Side-chain swaps in an antibody Fv against a DUF1840 protein

An isoleucine on a strand of the target, a DUF1840 domain-containing protein from Pseudomonadota, met both chains of the starting antibody Fv. All structures and outcomes here were computed, so statements about binding are predictions rather than measurements.

Target: MVTQFSCSSSSTFIVTKDLAPIIFKTIEKEALSEGIILNHEFDASLSALKKIAELDIQTDGNIPLSVRFYPLIQMINVAKSSNDKFILWKSLR

Starting Fv: VH: EVKLVESGGGLVQPGGSLKLSCAASGITLGDYLMSWVRQTPEKRLEWVAYIEPDSSKTYYPDTVKGRFTISRDNAKNSLYLQMSSLRSEDTAMYYCARLVLYVYLDDDTDVWGAGTTVTVSS VL: DIQMTQSPSSLSASLGGKVTITCKASQDISDDLAWYQHKPGKGPRLLIQYADFLQPDIPSRFTGSGSGRDYSFSISNLEPEDIAIYYCLQLYRGLTFGGGTQLEIK

Backbone model:
Amino acid sequence: MVTQFSCSSSSTFIVTKDLAPIIFKTIEKEALSEGIILNHEFDASLSALKKIAELDIQTDGNIPLSVRFYPLIQMINVAKSSNDKFILWKSLR
Amino acid sequence: EVKLVESGGGLVQPGGSLKLSCAASGITLGDYLMSWVRQTPEKRLEWVAYIEPDSSKTYYPDTVKGRFTISRDNAKNSLYLQMSSLRSEDTAMYYCARLVLYVYLDDDTDVWGAGTTVTVSS
Amino acid sequence: DIQMTQSPSSLSASLGGKVTITCKASQDISDDLAWYQHKPGKGPRLLIQYADFLQPDIPSRFTGSGSGRDYSFSISNLEPEDIAIYYCLQLYRGLTFGGGTQLEIK
């Protein structure tokens, strides 16, 4: 299942079915079919994504996690600066 | 509206050096993952380098590692590829690109230039 | 490294017809495959990602399918502007392009 991430201040993007579980583990969310990242969770989520990316922990080979996490990291950064309330995710078929 | 223009290609002898440039308009290059991709005379496409949006981290395949350096100048909104120790197999059309490694639902964000030709020949 | 075997290397078809191009990966790539169109004098254009997800503004006559190691790309109702080289790209582990398919209209 590919997963869609959306926020009012950023373009919606989709991640692969292999990447989504890695993201949920990193930001400490259950792998539910839909959910949210709340505004007060943005800093912790961003810090966790950046930390894992900097440690260069590879789960799928040669493409580094810093590259694969980039769209979510950018979405959180923009959501912070725009003072958005949350980021949504939803599983797509 | 968004445009990437490569320049700096040309004829160079084996062992030589060349610096490619990519000028962007309609997009702020520093905000994006940027890459160089080449098309060989045999019409094969190969990635050559990546640079991260907000750091100096760079990535290369083994075929060019140690010989090529990707960089950017945010003040000039430009991307560069410094090539050294050039070999005949480096002959190709070189493209500056923002490769989309995932799908954006709102817009197509995969952007490529028209390319610049590098010929490595004696 | 993942190898991508693209077939055929060249293809000739009639206007209004249908063509199919295949890519076979050396291992399962979990649908992390894109299709590109490349015309002389321009950069490559992304058509399809995740095996079958059509990009915005790309006509529905372009389709992709497949899973695991075996992927297909089709163009129906061929038009003169479809003359190009087509490439698959796996993004599962590293980046590997297929060898390309030159499409000609006879």
């Amino acid at each position: 299942m590919v997963t869609q991430f959306s926020c009012s201040s950023s373009s919606t993007f989709i991640v692969t079915k292999d990447l989504a579980p890695i993201i949920f583990k990193t930001i400490e969310k259950e792998a539910l079919s839909e959910g949210i990242i709340l505004n007060h969770e943005f800093d912790a989520s961003l810090s966790a994504l950046k930390k894992i990316a900097e440690l260069d922990i590879q789960t799928d080979g040669n493409i580094p996690l810093s590259v694969r996490f980039y769209p979510l990291i950018q979405m959180i950064n923009v959501a912070k600066s725009s003072n958005d309330k949350f980021i949504l995710w939803k599983s797509l078929r | 509206e968004v445009k990437l223009v490569e320049s700096g290609g040309g004829l160079v002898q084996p062992g030589g050096s060349l610096k490619l440039s990519c000028a962007a308009s309609g997009i702020t290059l520093g905000d994006y993952l940027m890459s160089w991709v080449r098309q060989t005379p045999e019409k094969r496409l190969e990635w050559v380098a990546y640079i991260e949006p907000d750091s100096s981290k760079t990535y290369y395949p083994d075929t060019v590692k140690g010989r090529f350096t990707i960089s950017r100048d945010n003040a000039k909104n430009s991307l560069y590829l410094q090539m050294s120790s050039l070999r005949s197999e480096d002959t190709a059309m070189y493209y500056c690109a923002r490769l989309v490694l995932y799908v954006y639902l709102d817009d197509d964000t995969d952007v490529w230039g028209a390319g610049t030709t590098v010929t490595v020949s004696s | 490294d993942i190898q991508m075997t693209q077939s055929p290397s060249s293809l000739s078809a009639s206007l209004g017809g249908k063509v199919t191009i295949t890519c076979k990966a050396s291992q399962d790539i979990s649908d992390d495959l894109a299709w590109y169109q490349h015309k002389p004098g321009k950069g490559p254009r992304l058509l399809i990602q995740y095996a079958d997800f059509l990009q915005p503004d790309i006509p529905s006559r372009f389709t992709g399918s497949g899973s695991g190691r075996d992927y297909s790309f089709s163009i129906s109702n061929l038009e003169p502007e479809d003359i190009a080289i087509y490439y698959c790209l796996q993004l599962y582990r590293g980046l590997t392009f297929g060898g390309g398919t030159q499409l000609e209209i006879k």

Numbering is sequential along each chain. Antibody residues are marked VH or VL, and unmarked residues are the target's. CDR-H3 paired with the strand carrying that isoleucine, I14, while other VH loops met the helical residues S66, V67 and Y70. Each mutant was compared with the parent, the best design up to that point.

The first mutant combined VH V103→Y, VH Y104→G, VL S30→W and VL F53→I. VH V103 had paired backbones with I14 and, like VL F53, packed against it. VH Y104 lay on S11 and F13, and VL S30 hydrogen-bonded to D18. The set was computed to be unfavorable. No reliable pose emerged, and no single swap could be blamed.

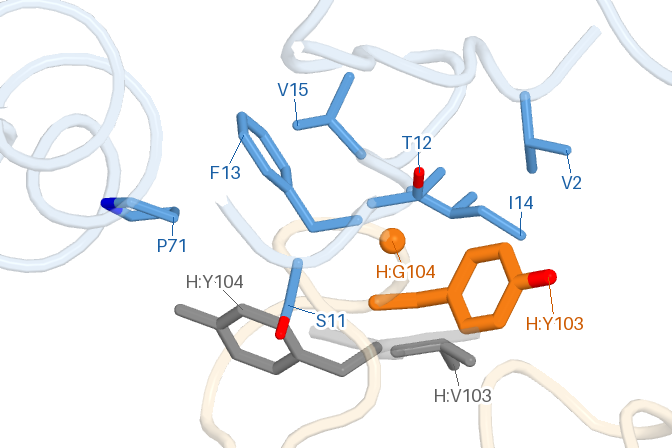
VH V103→Y and VH Y104→G overlaid on the parent's pose near F13 and I14, with old side chains gray, new ones orange and target residues blue. The close-ups each come from a single predicted structure, whose polar contacts are dashed; a bond that most other predictions lack is treated as absent in the text.

VH V103→A and VL F53→G trimmed side chains that lay on I14. With them came VH Y32→F and VL G94→P, whose original residues grazed Y70 and the N62–I63 loop, respectively. The calculation disfavored this mutant and left its placement uncertain. Stripping nonpolar cover from I14 may have contributed.

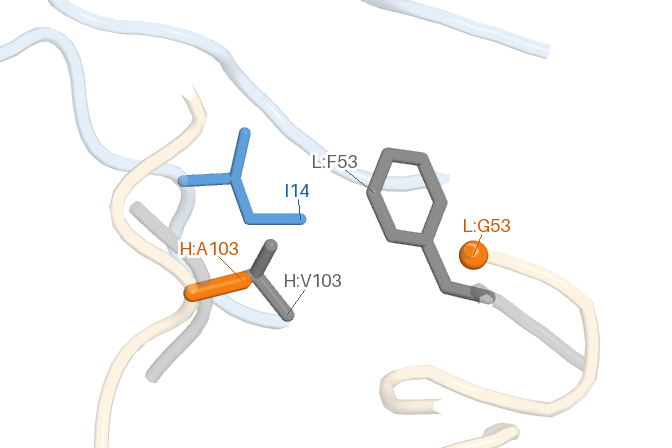
VH V103→A and VL F53→G beside I14.

In CDR-H3, VH Y104→L replaced the ring on S11 and F13, and VH D106→E lengthened an acid that touched S11 and bonded to the T12 backbone. The pair was favored by the calculation and became the parent. VH L104 only brushed the strand, but VH E106 added a hydrogen bond to the T12 side chain, plausibly through its longer reach. VL F53 also gained contact with R93.

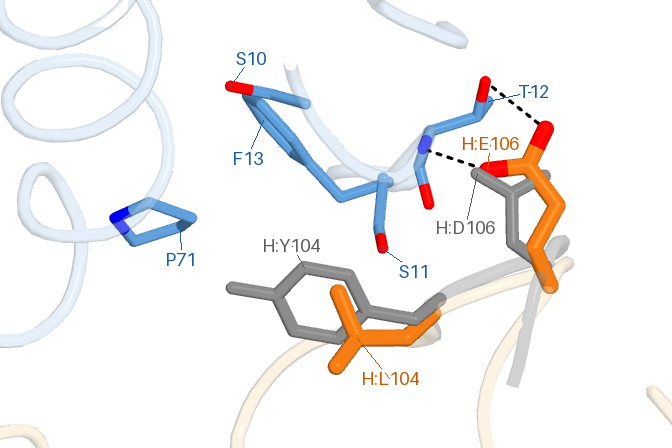
VH D106→E and VH Y104→L near S11, T12 and F13.

VH V103→R alone altered the valine paired with I14. It was computed to be strongly unfavorable, with no dependable pose. A long, charged side chain probably suited this nonpolar spot poorly, whereas valine is compact and prefers strand geometry.

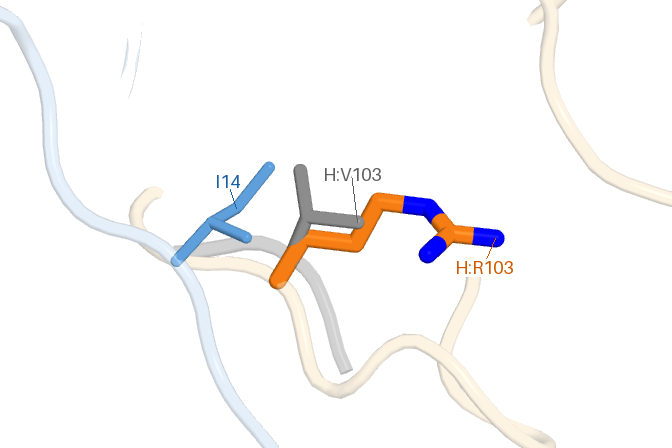
VH V103→R beside I14.

VH L104→R changed a residue skimming T12 and F13, and VH L105→I changed one that packed on Q4, T12 and I14 and paired backbones with T12. The result was computed to be about neutral, so the parent stayed. The isoleucine reproduced the leucine's contacts, and the arginine made only glancing ones.

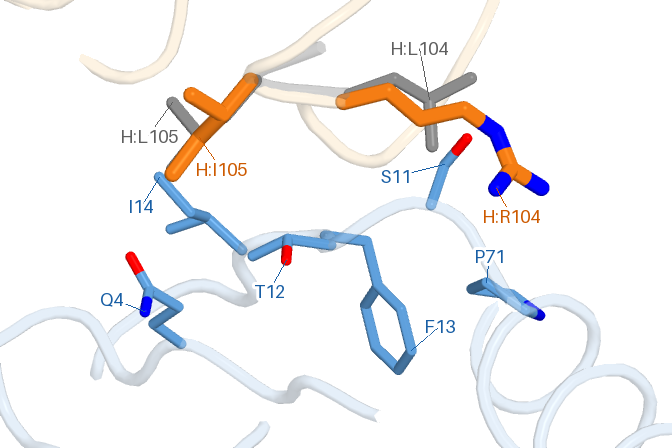
VH L105→I and VH L104→R near Q4, T12, F13 and I14.

VH P53→F, in CDR-H2 against Y70, was joined by VL D32→Y, at a CDR-L1 salt bridge to R68. The calculation favored them, and both were kept. VH F53 still lay on Y70, while VL Y32 hydrogen-bonded to T16 and packed on T16 and R68, perhaps outweighing the lost bridge. VL G94 gained a backbone bond to G61, and VH D62 no longer sat near the like-charged D60.

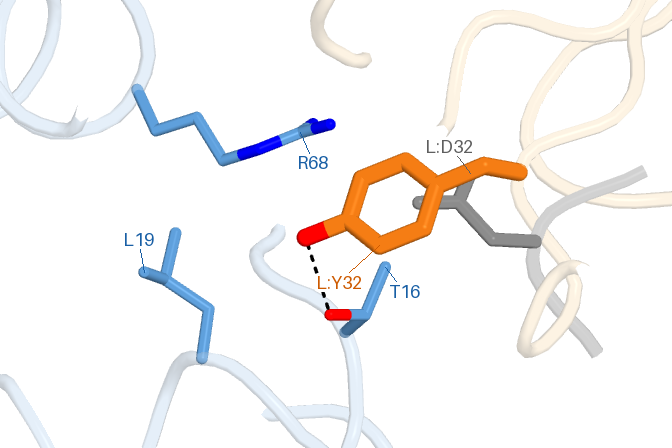
VL D32→Y among T16, L19 and R68.

The next mutant carried VH F53→N, at the Y70 contact, and the CDR-L2 swaps VL Y50→L and VL D52→F. VL Y50 had covered I14 through T16, and VL D52 had formed a salt bridge with R93. The combination was strongly disfavored by the calculation. It could not be placed with confidence, possibly because two aromatic contacts and a charge pair were removed together.

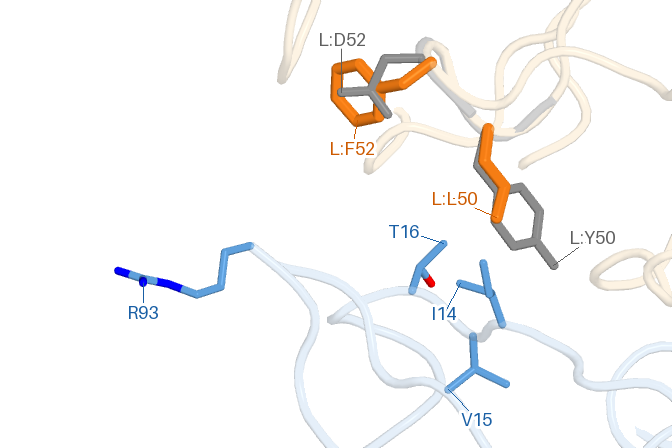
VL Y50→L and VL D52→F near I14, V15, T16 and R93.

VH F53→P restored the proline facing Y70, while VL D52→S removed the acid paired with R93. This was computed to be markedly unfavorable. The proline still packed on Y70, but the serine hardly reached R93. The lost salt bridge was a likely cause, though it was not tested alone.

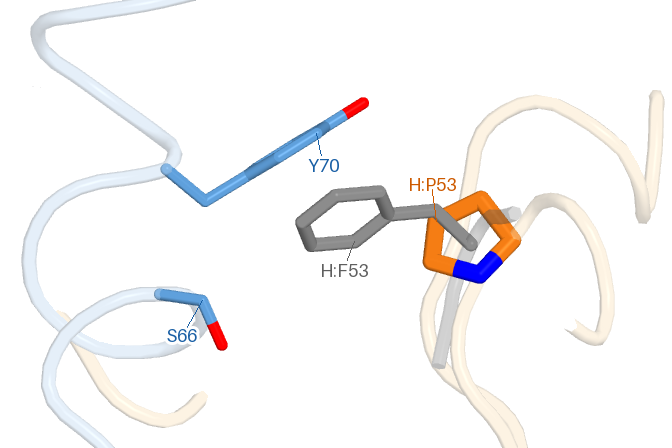
VH F53→P beside S66 and Y70.

VH L101→F, VH L104→Y and VL Y92→K altered residues touching, respectively, I63 and V67, F13, and R68. Together they were computed to be favorable and were carried forward. VH F101 kept the leucine's partners, VH Y104 extended to S11 and P71, and VL K92 added a backbone bond to I63. VH Y102 also engaged V67, so the gain may have been shared.

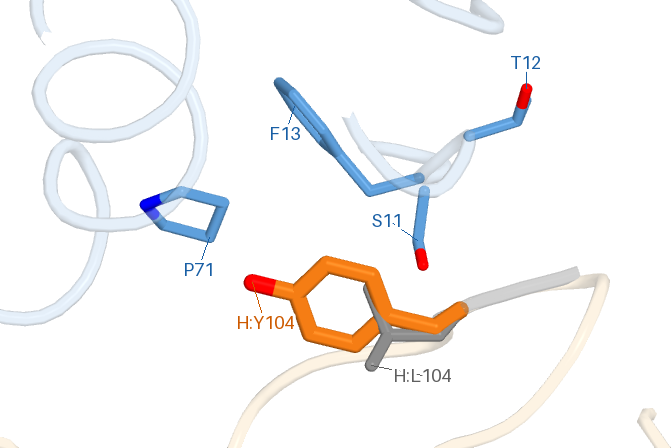
VH L104→Y near S11, F13 and P71.

VH Y50→S and VH F101→W changed residues at I63 and V67, the tyrosine touching only lightly, and VH L105→E changed the leucine on T12 and I14. The calculation strongly disfavored the mutant and gave no trustworthy pose. Charge beside I14 or crowding at V67 could have been responsible.

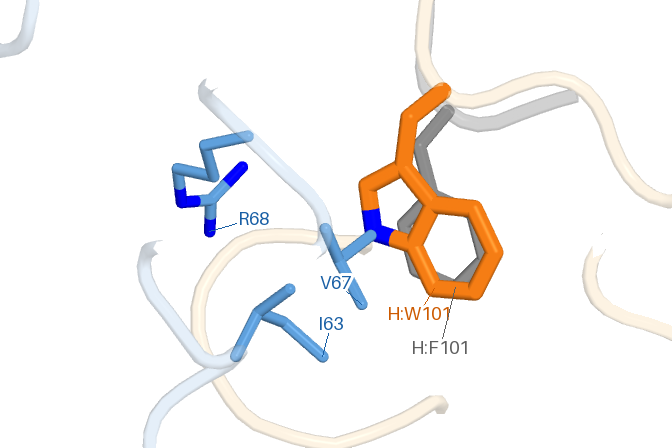
VH F101→W overlaid on the parent's pose near I63, V67 and R68.

VH Y104→P replaced the ring on S11, F13 and P71, and VH E106→Y replaced the acid bonded to the T12 backbone. These swaps were computed to be unfavorable. The proline made scant contact, the tyrosine lay on T12 without the hydrogen bond, and VH Y102 lost V67 and Y70. Proline may also have distorted the paired loop.

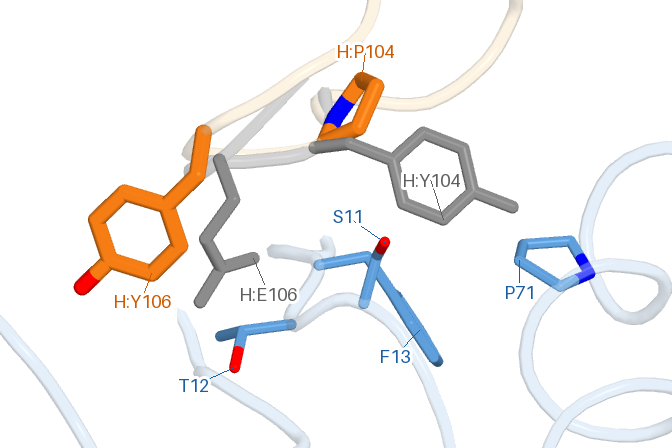
VH Y104→P and VH E106→Y near S11, T12, F13 and P71.

VH Y104→S by itself removed that same ring from S11, F13 and P71. It was favored by the calculation and retained. The serine only grazed the strand, and VH Y102 lost V67, although VH E106 now packed on S11. The contacts did not fully explain the gain, but suggested that this position needed no bulk.

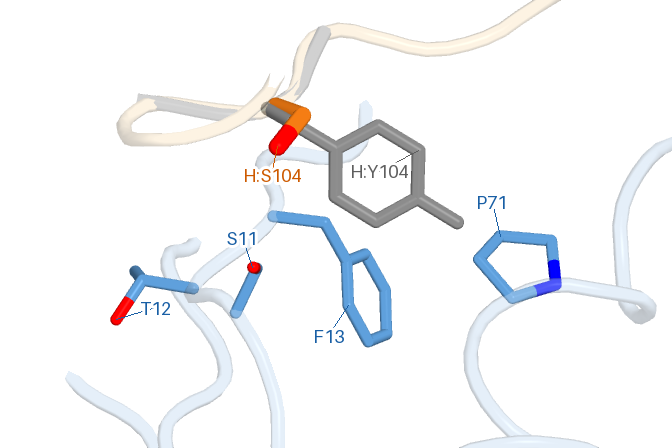
VH Y104→S near S11, F13 and P71.

VH F53→Y added a hydroxyl to the ring on Y70, and VL L91→F enlarged a CDR-L3 residue whose backbone bonded to R68. The pair was computed to be strongly unfavorable. Both contacts persisted, and although VH F101 lost I63, the size of the drop remained unexplained.

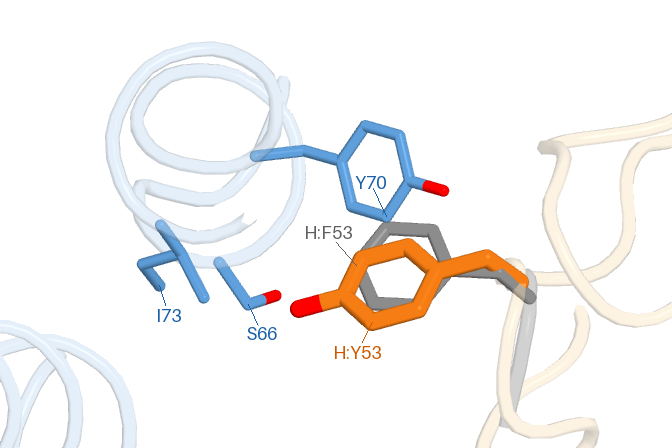
VH F53→Y near S66, Y70 and I73.

Another mutant joined VH F53→V at Y70, VH F101→L at I63 and V67, VH D107→G at a hydrogen bond to S11, and VL L91→W at the backbone bond to R68. The calculation favored it, making it the parent. The Y70, V67 and R68 contacts survived, while VH G107 made no steady contact. The VH E106 backbone now bonded to S11, and VL Y50 shifted toward V2 and K17. Glycine may have let CDR-H3 settle, but no swap was isolated.

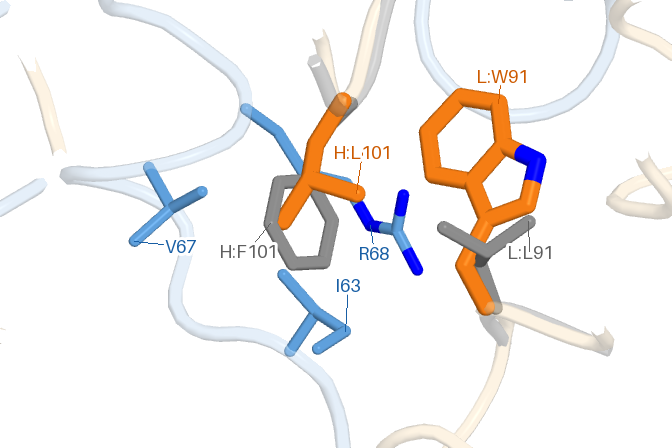
VH F101→L and VL L91→W near I63, V67 and R68.

VH S104→Y and VH E106→D restored starting residues, replacing a serine that skimmed the strand and a glutamate bonded to S11 and T12. Alongside were VH K57→N, at a faint S66 contact, and VL K92→R, at backbone bonds to I63 and R68. This set was disfavored by the calculation. VL R92 gained a salt bridge to D18 but lost I63, and VH D106 kept only its bond to the T12 backbone and its packing there, again suggesting that glutamate's reach mattered.

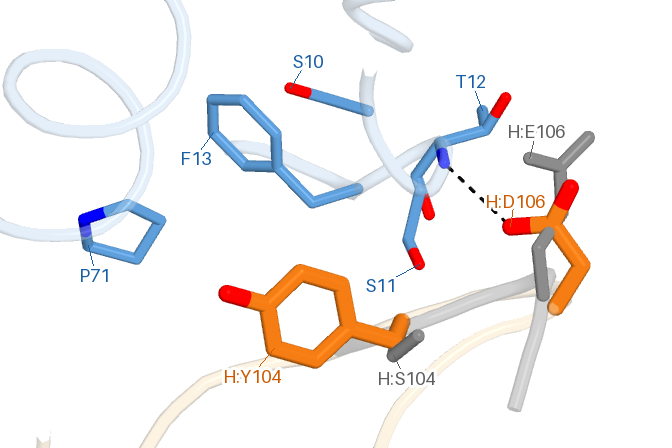
VH E106→D and VH S104→Y near S11, T12, F13 and P71.

The best design was therefore the fourteenth mutant, computed to be far more favorable than the start, with a confidently modelled interface. It carried VH P53→V, Y104→S, D106→E and D107→G, and VL D32→Y, L91→W and Y92→K.

Final Fv: VH: EVKLVESGGGLVQPGGSLKLSCAASGITLGDYLMSWVRQTPEKRLEWVAYIEVDSSKTYYPDTVKGRFTISRDNAKNSLYLQMSSLRSEDTAMYYCARLVLYVSLEGDTDVWGAGTTVTVSS VL: DIQMTQSPSSLSASLGGKVTITCKASQDISDYLAWYQHKPGKGPRLLIQYADFLQPDIPSRFTGSGSGRDYSFSISNLEPEDIAIYYCLQWKRGLTFGGGTQLEIK

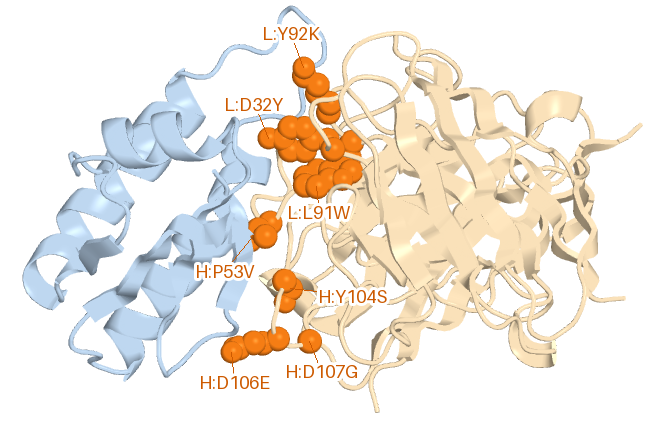
The final complex, with the target pale blue, the Fv pale orange and side chains differing from the start as orange spheres.

For this target, the predictions favored CDR-H3 pairing with the backbone of T12 and I14, using valine at VH 103, leucine or isoleucine at VH 105, a small serine at VH 104 and glutamate at VH 106. They favored nonpolar residues at VH 101 against V67 and VH 53 against Y70, aromatics at VL 32, 50 and 53 around T16 and I14, an acid at VL 52 facing R93, and CDR-L3 backbone bonds to G61, I63 and R68. They argued against placing charge beside I14, stripping its nonpolar cover, breaking the R93 salt bridge and putting tyrosine at VH 104. Only the VH V103→R and VH Y104→S swaps were tested singly, so the other preferences remained inferences.